# Antibody Fv designs against the Grb14 Ras-associating domain

The target is the Ras-associating domain of mouse growth factor receptor-bound protein 14 (Grb14).

Target sequence: KKQVIKVYSEDETSRALEVPSDITARDVCQLLILKNHYVDDNSWTLFEHLSHIGLERTVEDHELPTEVLSHWGVEEDNKLYLRKNYA

Starting Fv, with heavy (HC) and light (LC) chains each numbered sequentially: VH: EVQLVESGGGLVQPGRSLRLSCTASGFTFRDYQMSWVRQAPGKGLEWVAEIIRLKLYHHTEYAESVKGRFTISRDDSKSIVYLQMNSLRTEDTALYYCTREQRKPNEKRGRLDSFFDVWGKGTTVTVSS VL: DIQMTQSPSSVSASVGDRVTITCRASQSVGAYLNWYQQKPGKAPKLLIYAASTLQSGVPSRFSGSGSGTDFTLTISSLQPEDFASYFCQQMYSWVYTFGGGTKVEME

The predicted pose of the binder on its target:
């Protein structure tokens, strides 16, 4: 079963992806890294931005982005971002 | 020797279907993205479809001109890429090439350089009544 | 989709001539621009990737330059085997597009 997820970059551009409903956050990162010409150095992660409460959190590698989205309210304007962690 | 060999082309009527195959040898097929590129008689090159390696769920992309009619797929155990072409139109008439997509790290740019480094000889599809 | 406009569509030249082919993208493609050579009846062959990097085995008379929207392929001294068609290709976007091609033919 496939679902569409929308992932944003830091410049607020976005890409809609049709993915298996059980895709992991790690696999979404790896697909986007490949498609966006990034070198995979394990520093890229997904972030959940909860606009209605002004909070962000890292989506962990084993989480399912489709499940993260399933908890969002329709009018909450929440987003998933692909970001590079600068350590 | 790295090699791609296409087959399955032929003469078909509009509205019919045809399946192309591309057999790969000489490299670890499952690690590469593959594409189809076509060339109408006397015309330039048009990218048609791409399929991503197994680890990334064989994610696919299509040119708008074929979306909904063509399906790219692969069988990694046989090292074959397929192009299922449905609802064929006269404008689909072309020589169809199978290509391997190379992605090469460039440390100075911090990015992957991408290009089609291996091409087959192509297989001809003619759509005519 | 990103449109790639190649010019000229054809050029007549003699052995020893310097030939310049241009490619313009409808929006920035960074350095994600490749050049291919195609001889009649043959499959395309990669010449240059990442705007300016020569593929292994390609003679040094071929060079590429540019970034963003404007790109150039130069053959510094045309040889008999260089009469062919040349295509640029962007791979920046997720839908790859080619230029219309430039036919280099004997004068």
């Amino acid at each position: 079963k496939k679902q569409v997820i929308k992932v944003y970059s830091e410049d607020e551009t976005s890409r809609a992806l049709e993915v298996p409903s059980d895709i992991t956050a790690r696999d979404v990162c790896q697909l986007l890294i490949l498609k966006n010409h990034y070198v995979d150095d394990n520093s890229w992660t997904l972030f959940e931005h909860l606009s209605h409460i002004g909070l962000e959190r890292t989506v962990e590698d084993h989480e399912l982005p489709t499940e993260v989205l399933s908890h969002w309210g329709v009018e909450e304007d929440n987003k998933l971002y692909l970001r590079k962690n600068y350590a | 020797e790295v090699q791609l060999v296409e087959s399955g082309g032929g003469l078909v009527q509009p509205g019919r279907s045809l399946r192309l195959s591309c057999t790969a040898s000489g490299f670890t097929f499952r690690d590469y993205q593959m594409s189809w590129v076509r060339q109408a008689p006397g015309k330039g090159l048009e990218w048609v479809a791409e399929i991503i390696r197994l680890k990334l769920y064989h994610h696919t992309e299509y040119a708008e001109s074929v979306k909904g009619r063509f399906t790219i797929s692969r069988d990694d155990s046989k090292s074959i890429v397929y192009l299922q072409m449905n609802s064929l139109r006269t404008e689909d008439t072309a020589l169809y090439y199978c290509t391997r997509e190379q992605r090469k790290p460039n440390e100075k740019r911090g990015r992957l350089d991408s290009f089609f480094d291996v091409w087959g000889k192509g297989t001809t599809v003619t759509v005519s009544s | 989709d990103i449109q790639m406009t190649q010019s000229p569509s054809s050029v007549s030249a003699s052995v020893g001539d310097r030939v310049t082919i241009t490619c313009r993208a409808s929006q920035s493609v960074g350095a994600y621009l490749n050049w291919y050579q195609q001889k009649p009846g043959k499959a395309p062959k990669l010449l240059i990737y990442a705007a300016s990097t020569l593929q292994s085995g390609v003679p040094s008379r071929f060079s590429g330059s540019g970034s963003g929207t404007d790109f150039t392929l130069t053959i510094s001294s045309l040889q008999p085997e260089d009469f062919a068609s040349y295509f640029c290709q962007q791979m920046y976007s997720w839908v790859y597009t080619f230029g219309g091609g430039t036919k280099v033919e004997m004068e």

All structures and outcomes here come from computational prediction, not from measurement.

## Design 1: HC L56N/R103F and LC W94Q

Problem: How does HC L56N/R103F with LC W94Q compare with the starting Fv?

Solution: It is predicted to bind more weakly, so the start remains the incumbent, the best design so far. HC Asn56 trades packing on target Gln30, Leu31 and Leu34 for a hydrogen bond to Asp27. HC Phe103 loses the bond to target Leu34's backbone, and LC Gln94 keeps only target Arg15 from tryptophan's broad footprint. Lost nonpolar contact is a plausible cause.

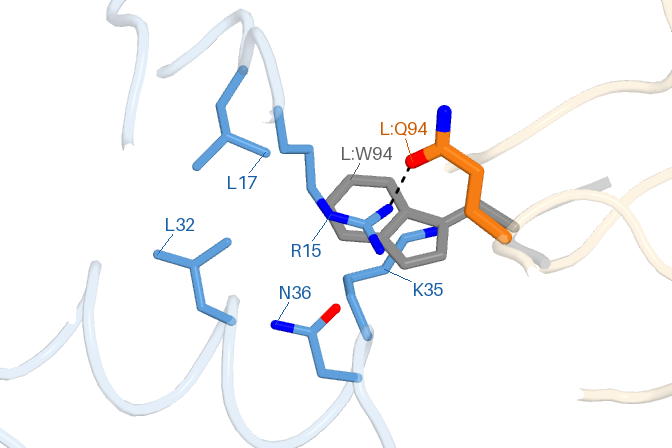
LC W94Q near target Arg15, Leu17 and Lys35, with the old side chain gray, the new one orange and target residues blue. Dashes in these pictures mark polar contacts in a single prediction; the text counts only contacts that most of the models share.

## Design 2: HC R103E/L112Y and LC Y92G

Problem: What follows from HC R103E/L112Y with LC Y92G?

Solution: The replacements are predicted to be tolerated, without displacing the incumbent. HC Glu103 only grazes target Leu34, and LC Gly92 loses a backbone bond to target His37. HC Tyr112 shifts its packing to target Val39 and adds backbone bonding to His37, which may offset those losses.

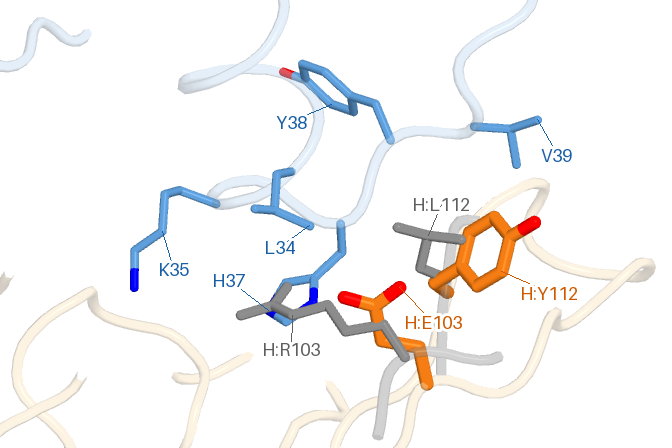
HC R103E/L112Y near target Leu34, His37 and Val39.

## Design 3: HC L56S/L112V

Problem: Does HC L56S/L112V help or hurt?

Solution: It is expected to help greatly and becomes the incumbent. In CDR-H2, HC Ser56 exchanges leucine's packing for backbone and side-chain hydrogen bonds to target Asp27, which HC Leu54 and Lys55 now also reach. A small hydroxyl side chain may let the loop settle against this helical acid. In CDR-H3, HC Val112 keeps the backbone bond to target His37 but packs against Val39 instead of His37 and Tyr38. Neither replacement can be credited alone.

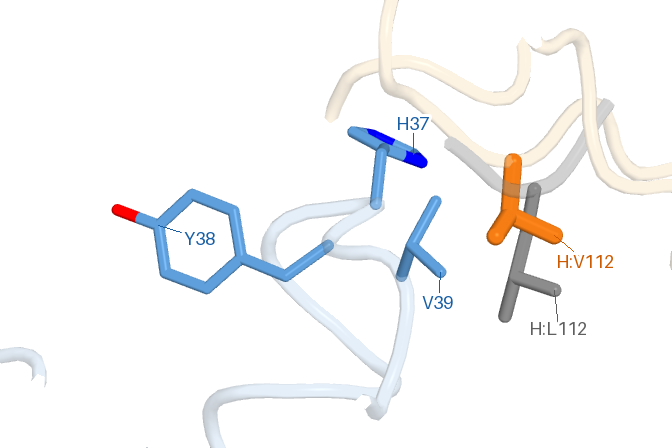
HC L112V beside target His37, Tyr38 and Val39.

## Design 4: HC Q33M and LC Y32S/M91L

Problem: What does HC Q33M do alongside LC Y32S/M91L?

Solution: Predicted binding is about the same, and the incumbent stays. HC Met33 and LC Ser32 retain little contact with target Leu34 and His37, respectively. New hydrogen bonds, including one from the LC Leu91 backbone to target His37, may compensate.

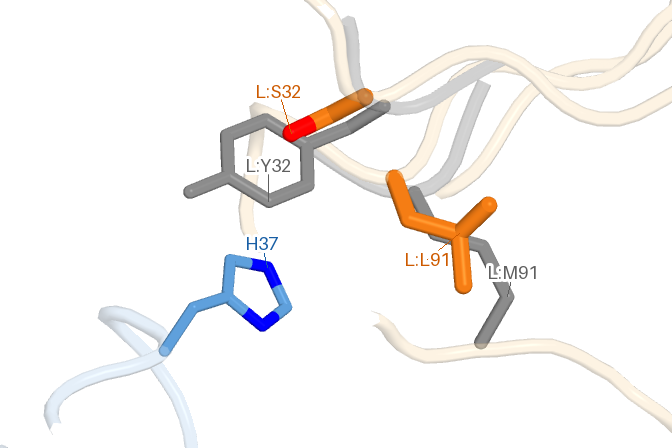
LC Y32S/M91L around target His37.

## Design 5: LC A31S/Y32F/W94L

Problem: How does LC A31S/Y32F/W94L fare?

Solution: This design is predicted to bind more tightly and is carried forward. LC Ser31 has no lasting contact, and LC Phe32 still lies against target His37. In CDR-L3, LC Leu94 keeps target Arg15, Leu17 and Lys35 while releasing Leu31 and Leu32, and the LC Tyr92 backbone switches from target His37 to Arg15. A smaller hydrophobic residue may seat this loop better, though its effect is not isolated.

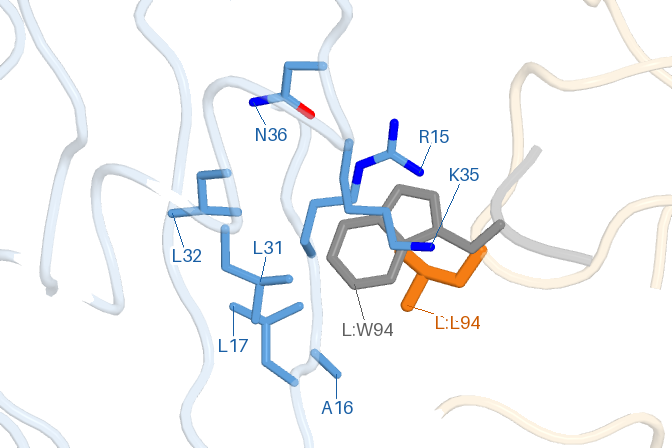
LC W94L among target Arg15, Leu17, Leu31, Leu32 and Lys35.

## Design 6: HC P105L and LC F32Y

Problem: What comes of HC P105L with LC F32Y?

Solution: The pair is predicted to be neutral and is not kept. HC Leu105 reaches target Val39, where proline had no stable contact, so extra contact need not bring a gain. LC Tyr32 meets target His37 as phenylalanine does, suggesting that its hydroxyl matters little.

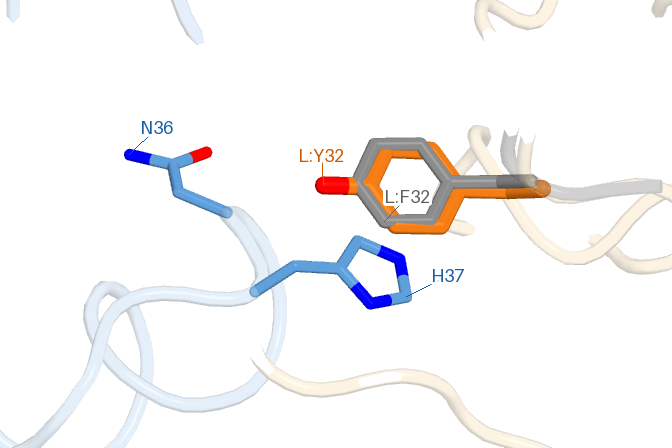
LC F32Y beside target Asn36 and His37.

## Design 7: HC G110R/R111K

Problem: How does HC G110R/R111K affect the prediction?

Solution: By the model, the design is about as likely to bind as the incumbent, which stands. HC Arg110 merely brushes target His37 and Val39, while HC Lys111 makes fuller contact with His37 than arginine did. These CDR-H3 side chains appear peripheral.

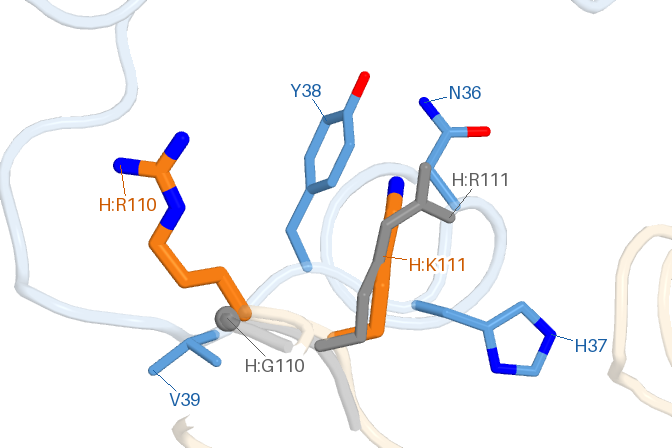
HC G110R/R111K near target His37, Tyr38 and Val39.

## Design 8: HC K55P/S56E/R111L

Problem: What is the effect of HC K55P/S56E/R111L?

Solution: It is predicted to impair binding severely and is dropped. HC Glu56 keeps the backbone bond to target Asp27 but puts a negative charge beside it, in place of serine's side-chain bond. The salt bridge from HC Glu50 to target Lys35 also disappears. HC Pro55 rests on the target helix and HC Leu111 skims the loop after it, leaving charge repulsion as the likeliest explanation.

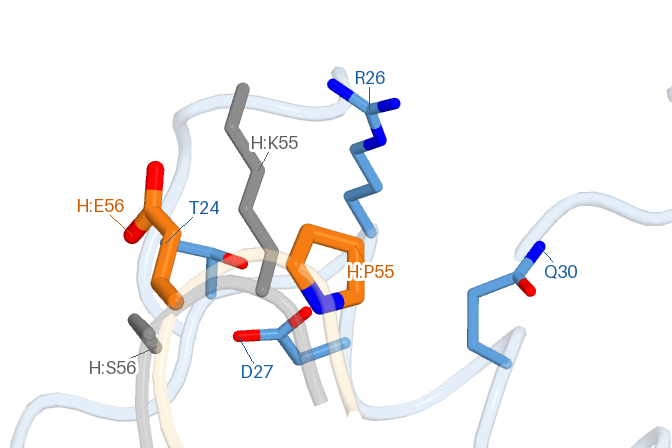
HC K55P/S56E near target Arg26, Asp27 and Gln30.

## Design 9: HC R103W and LC F32T/S93Y

Problem: Does HC R103W with LC F32T/S93Y help or hurt?

Solution: The combination is expected to hurt, so the incumbent holds. HC Trp103 touches target Leu34 and His37 but lacks arginine's bond to the Leu34 backbone. LC Thr32 still meets target His37, and LC Tyr93 stays marginal. Backbone bonds from HC Val112 and LC Met91 to that histidine's side chain are lost, perhaps because its surroundings are reshaped.

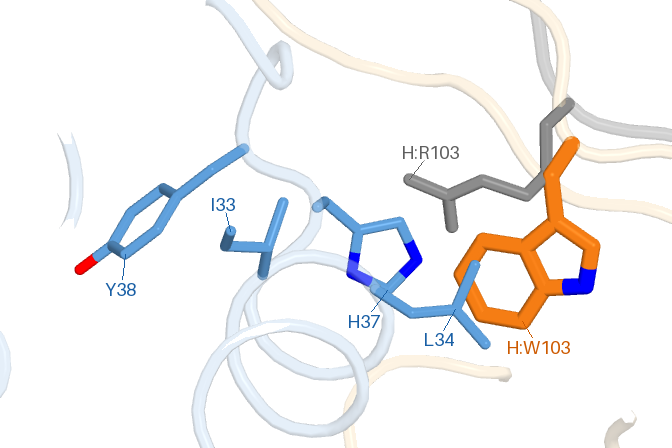
HC R103W near target Leu34, His37 and Tyr38.

## Design 10: HC Q33D/R111L and LC Y92D

Problem: Where does HC Q33D/R111L with LC Y92D rank?

Solution: It is less likely to bind, by the model, and is set aside. HC Asp33 largely withdraws from target Leu34, and HC Arg103 loses its bond there. HC Leu111 and LC Asp92 gain contacts with target His37, but LC Met91 loses its own. The looser hold around target Leu34 may outweigh the gains.

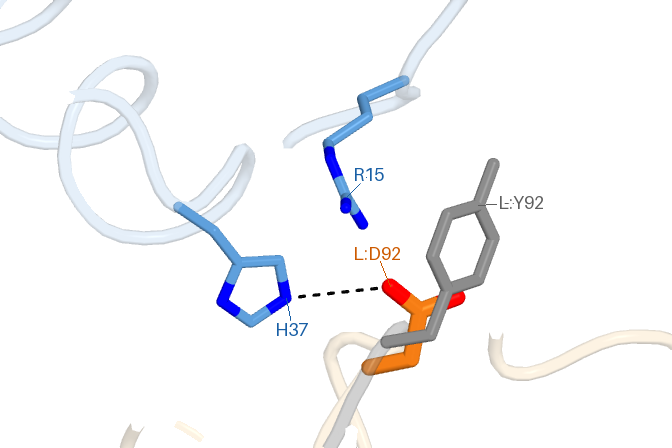
LC Y92D with target Arg15 and His37.

## Design 11: HC K55P and LC F32Y

Problem: What happens with HC K55P and LC F32Y?

Solution: Both are predicted to be tolerated, with no change of incumbent. HC Pro55 removes a positive charge near target Arg26 and packs against Arg26 and Gln30, but gives up a backbone bond to Asp27. This seemingly even trade suggests that proline alone does not explain design 8.

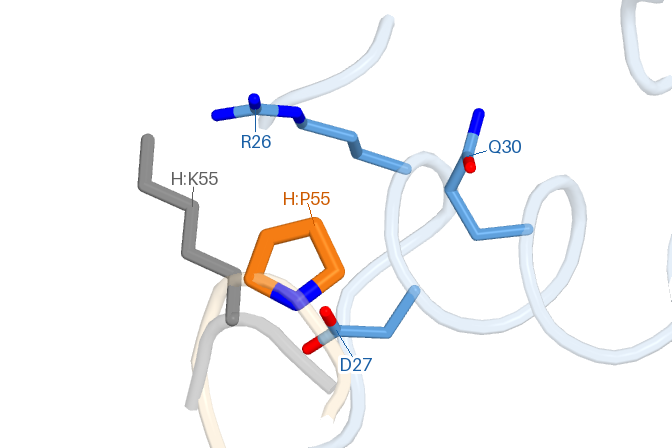
HC K55P beside target Arg26, Asp27 and Gln30.

## Design 12: HC H59Y/R103M and LC F32L

Problem: How does HC H59Y/R103M with LC F32L compare?

Solution: Expected binding hardly changes, and the incumbent remains. HC Tyr59 keeps target Leu31 and adds Lys35, while LC Leu32 maintains contact with target His37. HC Met103 lies against target Leu34 without arginine's hydrogen bond, suggesting that a flexible nonpolar chain can suffice.

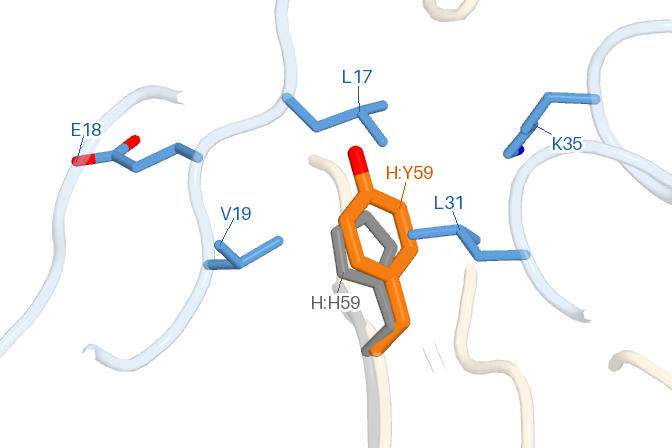
HC H59Y near target Leu17, Leu31 and Lys35.

## Design 13: HC K55P and LC G30R/F32Y

Problem: What results from HC K55P with LC G30R/F32Y?

Solution: The set is predicted to be slightly advantageous and gives the new incumbent. In CDR-L1, LC Arg30 forms a salt bridge with target Asp11, where glycine had no consistent partner. HC Pro55 sits against target Arg26, Asp27 and Gln30, and LC Tyr32 against target His37. Only LC G30R separates this from design 11, so the charge pair probably supplies the small gain.

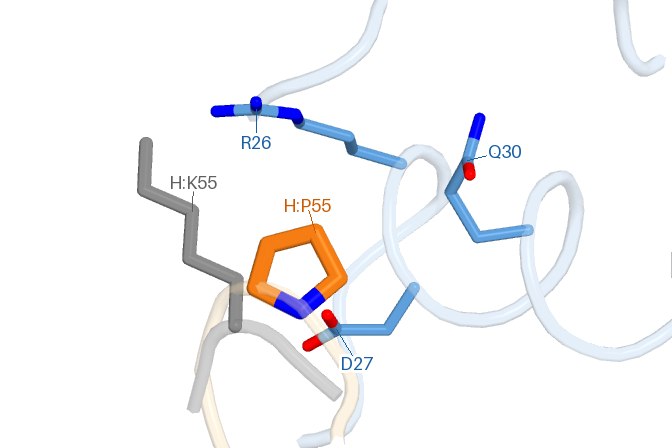
HC K55P with target Arg26, Asp27 and Gln30.

## Design 14: HC I52L/V112T

Problem: What do the replacements HC I52L/V112T do?

Solution: They are predicted to be very damaging and are discarded. HC Leu52 keeps target Leu34 and adds Lys35, while HC Thr112 reproduces valine's contacts, so direct contacts do not explain the drop. Nearby, HC Gln33 leaves target Leu34 and HC Leu54 leaves target Asp27 and Gln30, hinting that altered branching at HC position 52 disturbs CDR-H2.

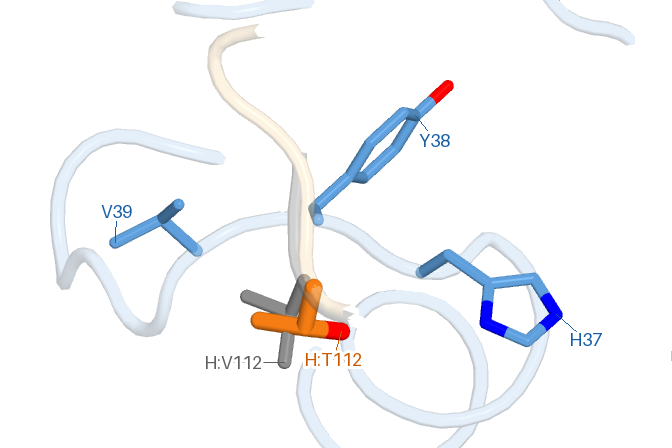
HC V112T beside target His37, Tyr38 and Val39.

## Design 15: HC I52E/R111F and LC Y92E

Problem: How does HC I52E/R111F with LC Y92E fare?

Solution: It is predicted to bind far more weakly and is not adopted. HC Glu52 brings a charge against nonpolar target Leu34, probably a poor match. HC Phe111 adds packing on target His37, and the LC Glu92 backbone moves from target Arg15 to His37. The Fv shifts on the target and HC Glu50 loses target Lys35, so no single cause can be assigned.

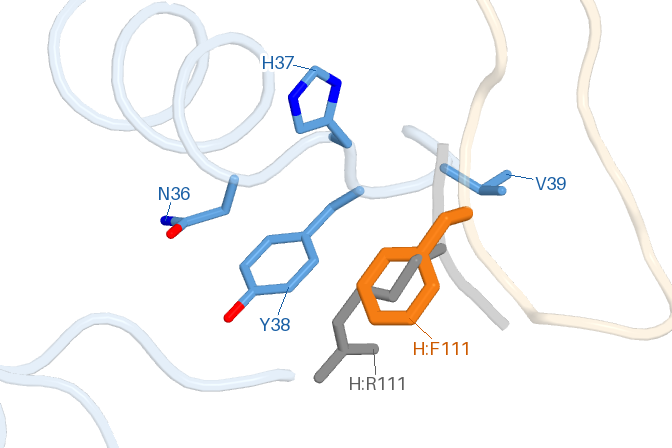
HC R111F near target His37 and Tyr38.

## What the target wants from a binder

Design 13 is the best overall and is predicted to bind far more tightly than the start. It carries HC K55P/L56S/L112V and LC G30R/A31S/W94L, with LC position 32 back at tyrosine.

Final sequence: VH: EVQLVESGGGLVQPGRSLRLSCTASGFTFRDYQMSWVRQAPGKGLEWVAEIIRLPSYHHTEYAESVKGRFTISRDDSKSIVYLQMNSLRTEDTALYYCTREQRKPNEKRGRVDSFFDVWGKGTTVTVSS VL: DIQMTQSPSSVSASVGDRVTITCRASQSVRSYLNWYQQKPGKAPKLLIYAASTLQSGVPSRFSGSGSGTDFTLTISSLQPEDFASYFCQQMYSLVYTFGGGTKVEME

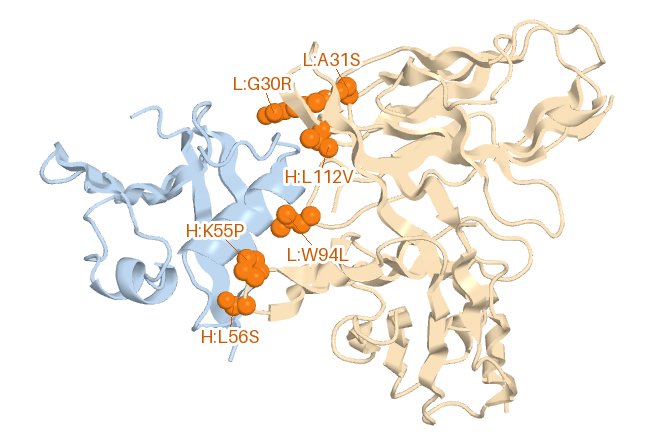
The final complex, with the target pale blue, the binder pale orange and side chains that differ from the start as orange spheres.

Along the target helix, the predictions favor a small hydrogen-bonding residue, HC Ser56, facing Asp27. They also favor HC Ile52 and Gln33 against target Leu34, and an acid, HC Glu50, paired with target Lys35. At the following loop, they favor backbone bonds to target His37 and compact, nonpolar HC Val112 against target Val39. Hydrophobic LC Leu94 suits the target's Arg15, Leu17 and Lys35 patch, and positive LC Arg30 adds a little at target Asp11. LC position 32 and HC positions 105, 110 and 111 appear more permissive.

The predictions disfavor an acid at HC position 56 and either replacement tried for HC Ile52. They also argue against aromatic residues at HC position 103, threonine at HC position 112, glutamine at LC position 94, and acids at HC position 33 or LC position 92. Each of these warnings is tentative, since each rests on replacements made in combination.